# Reshaping a minibinder against an HD domain protein

The target was an HD domain-containing protein from Bacillota, possibly just one domain of a larger chain. The site of interest was a mostly helical surface that mixed hydrophobic side chains with many acidic ones.

Target sequence: MPLDIPTFEKNLDHELMEENLLYNWVDSLPEEYAVEMRELYEEMAERKTVESQIYKAIDGLEALIQHNMSDLSTWIPKEFELNLTYADDKVAFSDYLKSLRQAIREDTIQKIDEAK

The starting minibinder had 93 residues: GRRYYYFADPRRNVVHIFFTDDDVRYVVINFGARLDEDIRIVGPRRMFAVKIRNREVIGVIFLRRDPDRSYTFEEAKELARRLLDEGRDLVPR

Predicted structure:
């Protein structure tokens, strides 16, 4: 079950349910596609390749950009702090992505300051 | 030829494409998207694309997409490669 809005809450039970649904869907595909999809999903889950690390980082950055583009009135109180720090660990492996994260943080700060 | 992999991630409502051209790797991520029965990308709101050489990120683009249109994998790949190869670093504000 896809999620349209990123979440910063711990949702371990939700993640286990979603993983079950994903594997069931993969297994329902024709076998040649199912094998390829399972291999790709395991690569992403293991996060051992630079591509999988990039995917996880960009997923986090997209969530932050989406919040920056939304109306500030849609933010819950904890997002004012979380939008400044979230995903820092996900970009740590790449100087390029750390710079992008910083630019996104500066936009977040400017958005909050303009609302004062 | 071109080699690529793709899949839809139903937990994230995204469609991914990974492909290689010479020593450069590309990752294209279509957010808000799913695949239809004709294996077309449907409903994308945003696209990120990343250029990688020697295990390092050397470029990123971010684009708004039209969620009322569908796209083939080739259309998404060609756009991403073109913009990344032009050397643009665009993250809209």

Every structure and binding effect here was computed, and none was measured. At each step, the variant was built from and compared with the best design so far, the incumbent. The first incumbent had no reliable predicted position on the target.

## The binder's early loop and its strands

Carrying P10D+R25H, the binder was predicted to bind less well than the incumbent. Loop residue Pro10 became a more flexible, acidic aspartate, and Arg25 in the second strand became a shorter, mostly neutral histidine. Neither design docked convincingly, so no contacts could explain the loss.

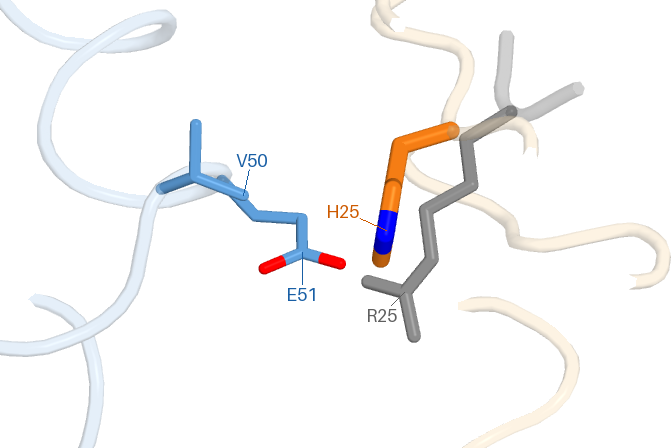
R25H near target Val50 and Glu51, with the old side chain gray, the new one orange and target residues blue. Each close-up shows one of several predicted models, with close polar atoms joined by dashes; a bond that most other predictions lack is treated as absent in the text.

With D9F+N13I introduced, modelled binding weakened. Two polar residues, in the loop and the first strand, became hydrophobic. Such groups generally need something to bury against, and no dependable interface appeared.

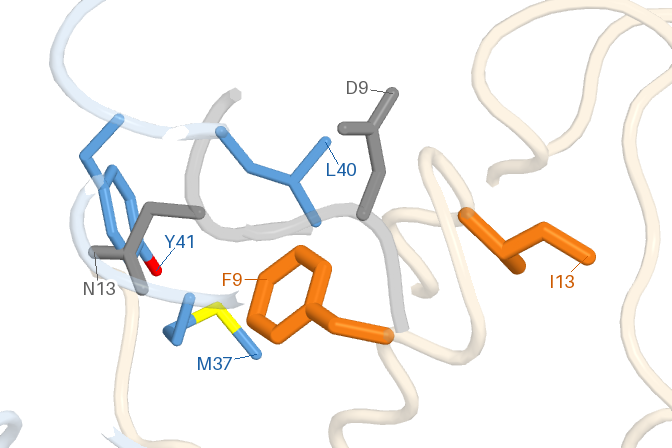
D9F+N13I with target Met37, Leu40 and Tyr41, the old binder laid onto the new pose.

The D9L+V57I variant's affinity was estimated to be lower than the incumbent's. Binder Asp9 again lost its charge, while Val57 in the sixth strand grew by one carbon. The placement remained uncertain.

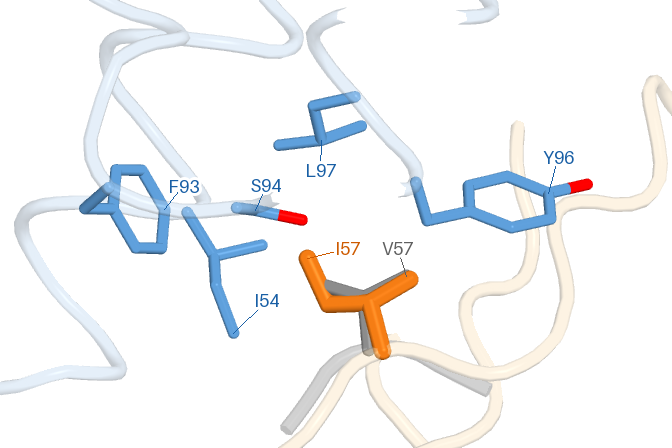
V57I with target Ile54, Tyr96 and Leu97.

Introducing R11W+I29M+F31I+R46K decreased predicted affinity. A loop charge gave way to a large ring, two second-strand hydrophobes changed shape, and a fifth-strand arginine became lysine. With four replacements and no trustworthy contacts, the cause stayed open.

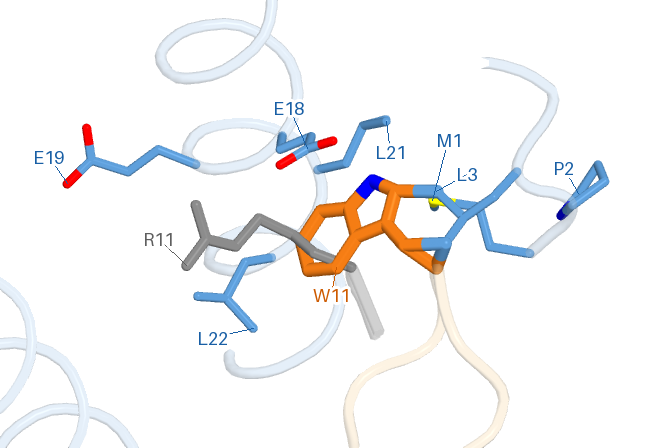
R11W with target Glu18, Glu19, Leu21 and Leu22.

## The second strand

When R25M+F31W was made, computed binding went down. This strand lost a positive charge and gained a bulkier aromatic ring, without finding a definite seat on the target.

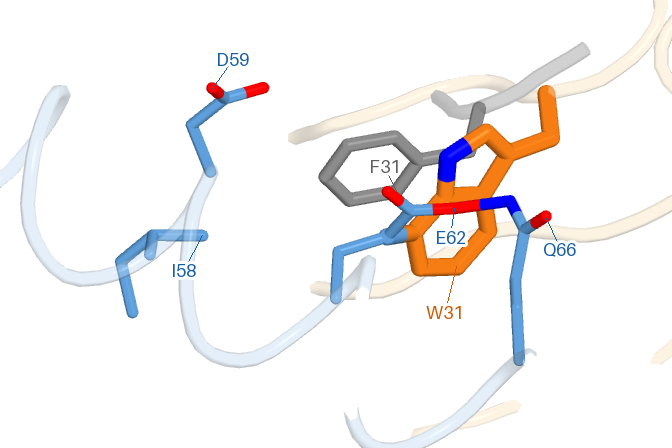
F31W with target Ile58, Asp59, Glu62 and Gln66.

Next to the incumbent, the Y5A+A8P+F31Y+I52L variant was predicted to bind about equally well. The loop lost a ring and gained a proline, binder Phe31 acquired a hydroxyl, and the fifth strand exchanged isoleucine for its isomer. A tie between two uncertainly placed designs said little about tolerance, and the incumbent stayed.

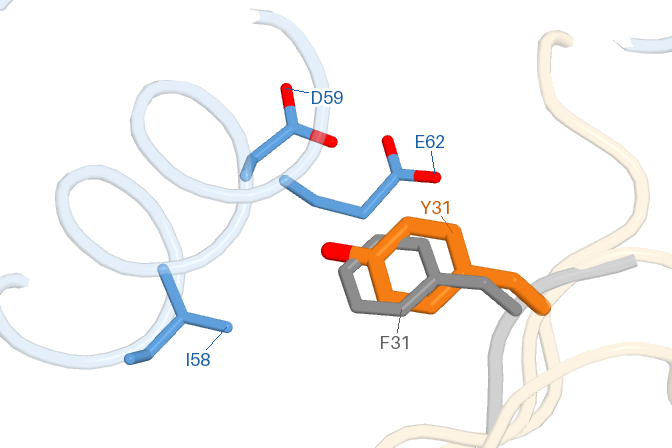
F31Y with target Ile58, Asp59 and Glu62.

Carrying F31L+D89F, the binder was impaired in modelled binding. Position 31 stayed hydrophobic but lost its ring, and an acid near the binder's C-terminus became aromatic. Again, there were no reliable contacts to interpret.

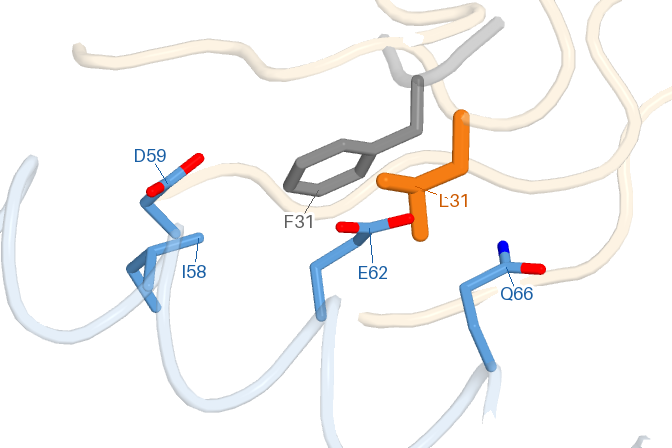
F31L with target Ile58, Asp59, Glu62 and Gln66.

## The sixth strand and other binder positions

With Y5N+P10K+V60Y+D89W, binding was expected to weaken. The early loop became more polar, while the sixth strand and the tail each took on a large ring. That added surface brought no clear binding mode.

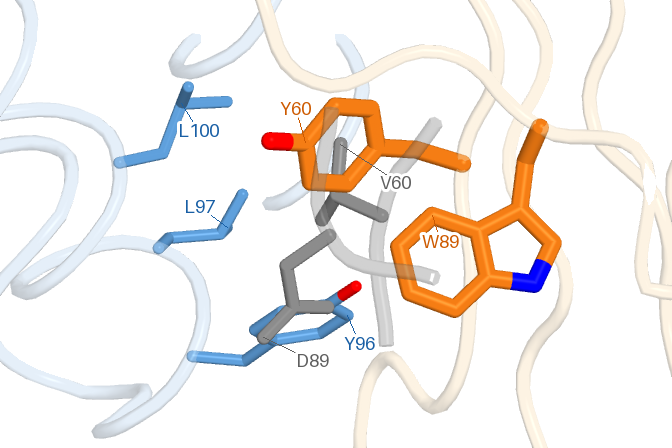
V60Y+D89W with target Tyr96, Leu97 and Leu100.

The affinity of V14P+I58R was estimated to fall below the incumbent's. Two branched residues well suited to strands gave way to a proline and a long charged side chain. The sheet may have suffered, but the unresolved docking left that a guess.

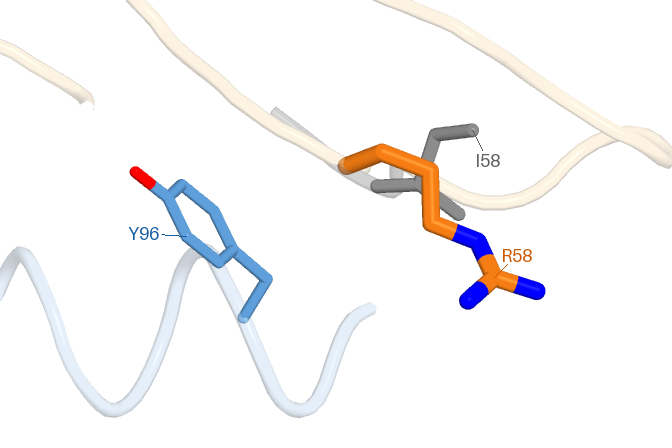
I58R with target Tyr96.

Introducing R25L+R64K lowered the computed affinity. The second strand lost its arginine, while the sixth kept its charge as lysine. Every replacement of binder Arg25 so far had accompanied a loss, though always alongside another change.

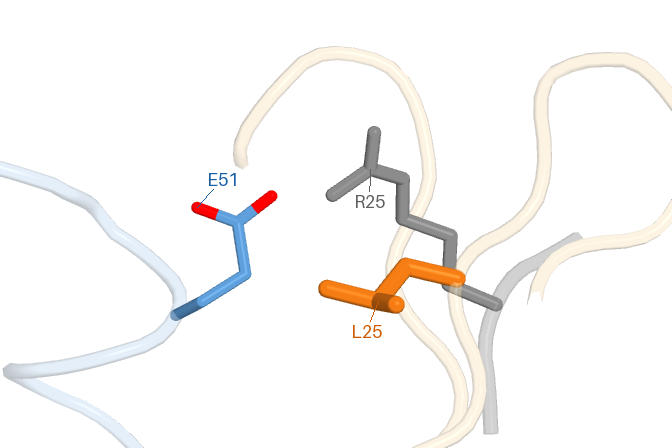
R25L with target Glu51.

On making V57I+P92V, predicted binding dropped. Isoleucine returned to the sixth strand, this time with a less constrained tail, and the model still could not place the binder with confidence.

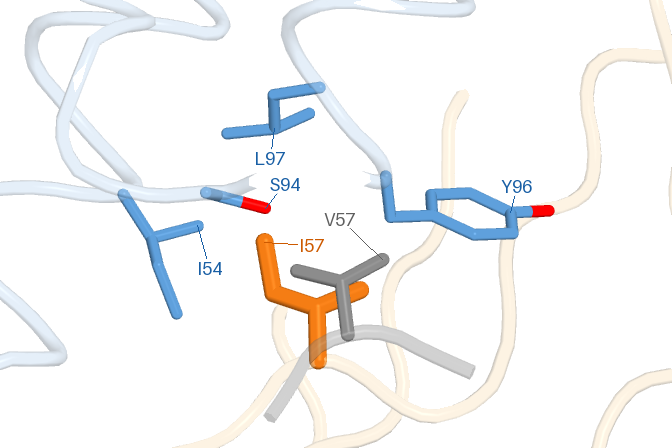
V57I with target Ile54, Ser94, Tyr96 and Leu97.

Next to the incumbent, F48V+V57S was modelled to bind worse. Both replacements removed hydrophobic surface, from the fifth and sixth strands. Less material to bury was a possible reason, unsupported by any firm contact.

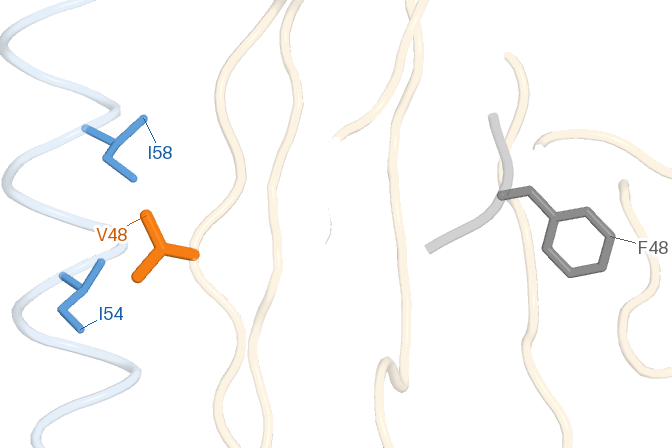
F48V with target Ile54 and Ile58, the old binder laid onto the new pose.

Carrying F7L+D9V+F31L+V57T, the binder lost predicted affinity. Two rings became leucines, a loop acid became hydrophobic, and a strand valine gained polarity. No credible pose emerged, and the starting design remained the incumbent.

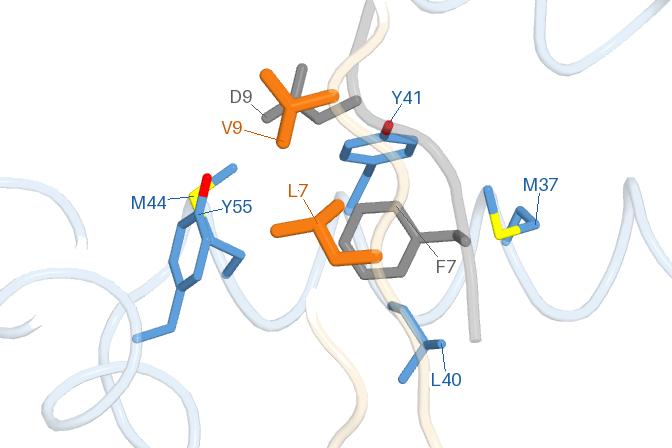
F7L+D9V with target Met37, Leu40, Tyr41, Met44 and Tyr55.

## Around target Tyr55 and Glu62

With H16P+R46K introduced, predicted binding improved greatly, and a well-defined interface appeared. Binder Pro16, in the first strand, rested against target Tyr55. Binder Lys46, in the fifth, lay against target Glu62, formed a salt bridge with it and hydrogen-bonded to Gln66.

Proline's nonpolar ring often sits well on an aromatic face, and lysine complements an acid, so both plausibly suited their surroundings. The old residues had no reliable contacts for comparison, and neither replacement was tested alone. This variant became the incumbent.

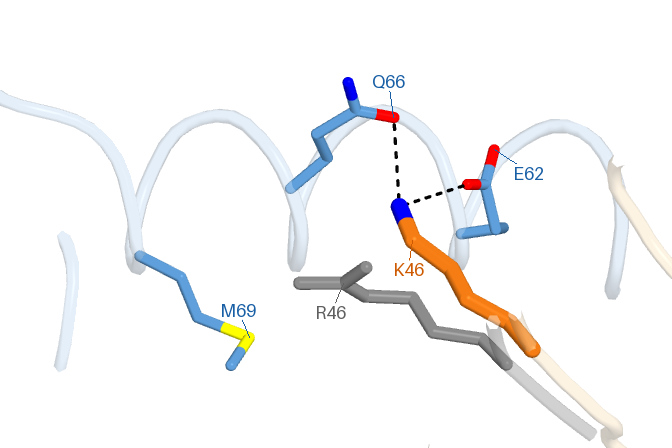
R46K with target Glu62, Gln66 and Met69.

## The loop over target Tyr33 to Met44

The Y5R+Y6F+T20S+K46R variant's affinity was estimated to be far higher than the incumbent's. Binder Tyr5 had leaned on target Leu40. Arg5 kept that contact and added a salt bridge to Glu43, as befitted a side chain with a greasy stem and a charged tip. Phe6 met target Tyr33 and Met37 just as Tyr6 had, suggesting that the hydroxyl was dispensable. Neither threonine nor serine at position 20 held a lasting contact.

Restoring binder Arg46 preserved the salt bridge to target Glu62 and the hydrogen bond to Gln66, while its packing moved from the former to the latter. Elsewhere, binder Arg2 paired with target Glu32, and binder Phe18 reached Leu40. Binder Asp9 lost its backbone hydrogen bond to target Tyr41, and binder Val60 left Leu100.

The new charge pairs may have helped, but the gain belonged to the four replacements together. All were carried forward, along with Pro16.

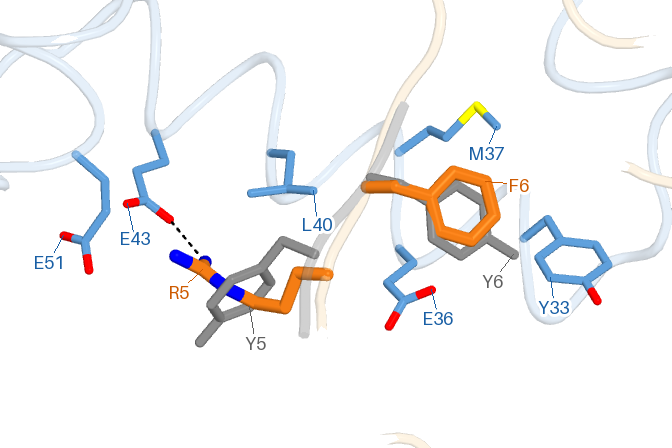
Y6F+Y5R with target Tyr33, Met37, Leu40 and Glu43.

Introducing F6L+F7I+R25L+I39V sharply decreased predicted affinity, and the binder shifted on the target. Binder Phe7 had nestled among target Met37, Leu40, Tyr41, Met44 and Tyr55, whereas Ile7 lay against Glu18 instead. Leu6 held no steady contact where Phe6 had met Tyr33 and Met37. Leu25 still touched target Glu51 but could not form Arg25's salt bridge. In the fourth strand, Val39 kept the contact with target Tyr33 and added Pro30.

Binder Arg2 and Arg5 also lost their salt bridges, and Arg5 left Leu40. New contacts from binder Val14 to target Tyr55 and from binder Phe73 to Met37 evidently did not compensate. The smaller side chains probably anchored the loop less well, though the lost charge could also have mattered. The incumbent stayed.

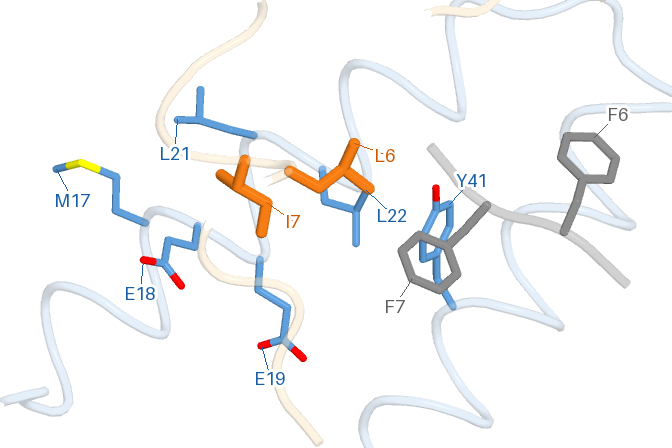
F7I+F6L with target Glu18, Leu21, Leu22 and Tyr41, the old binder laid onto the new pose.

## What the surface asked of a binder

The best design overall carried Y5R+Y6F+H16P+T20S, with position 46 back at its original arginine. It had a confidently modelled interface and was predicted to bind far better than the start.

Final sequence: GRRYRFFADPRRNVVPIFFSDDDVRYVVINFGARLDEDIRIVGPRRMFAVKIRNREVIGVIFLRRDPDRSYTFEEAKELARRLLDEGRDLVPR

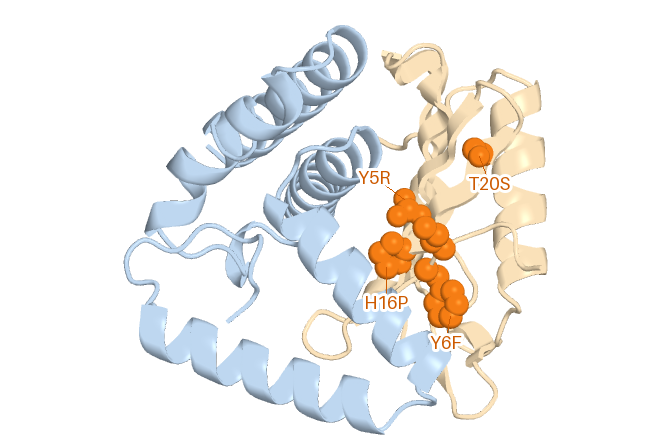
The final complex, with the target pale blue, the binder pale orange and side chains that differ from the start as orange spheres.

The predictions favored aromatic side chains at binder positions 6 and 7, over the target's hydrophobic patch around Met37, with Phe18 alongside and a compact proline at 16 against target Tyr55. Binder Val27, Ile29, Phe31, Phe48, Val50, Ile52 and Val57 supplied a nonpolar sheet face over target Ile54 and Ile58. Binder Ala8 and Pro10 covered target Trp25, while Val60 and Asp89 met target Tyr96.

Around that core, the favored design matched target acids with binder arginines: Arg2 with Glu32, Arg5 with Glu43, Arg12 with Asp59, Arg25 with Glu51 and Arg46 with Glu62. Lysine also made the last of these bridges, and Arg12 sat close to the like charge of target Lys56.

The predictions argued against shrinking the loop's two rings while removing the charge at position 25, and scattered hydrophobic additions never rescued an undocked binder. Since replacements always came in groups, the evidence favored this overall arrangement, a hydrophobic core bordered by positive charges, more firmly than any single residue.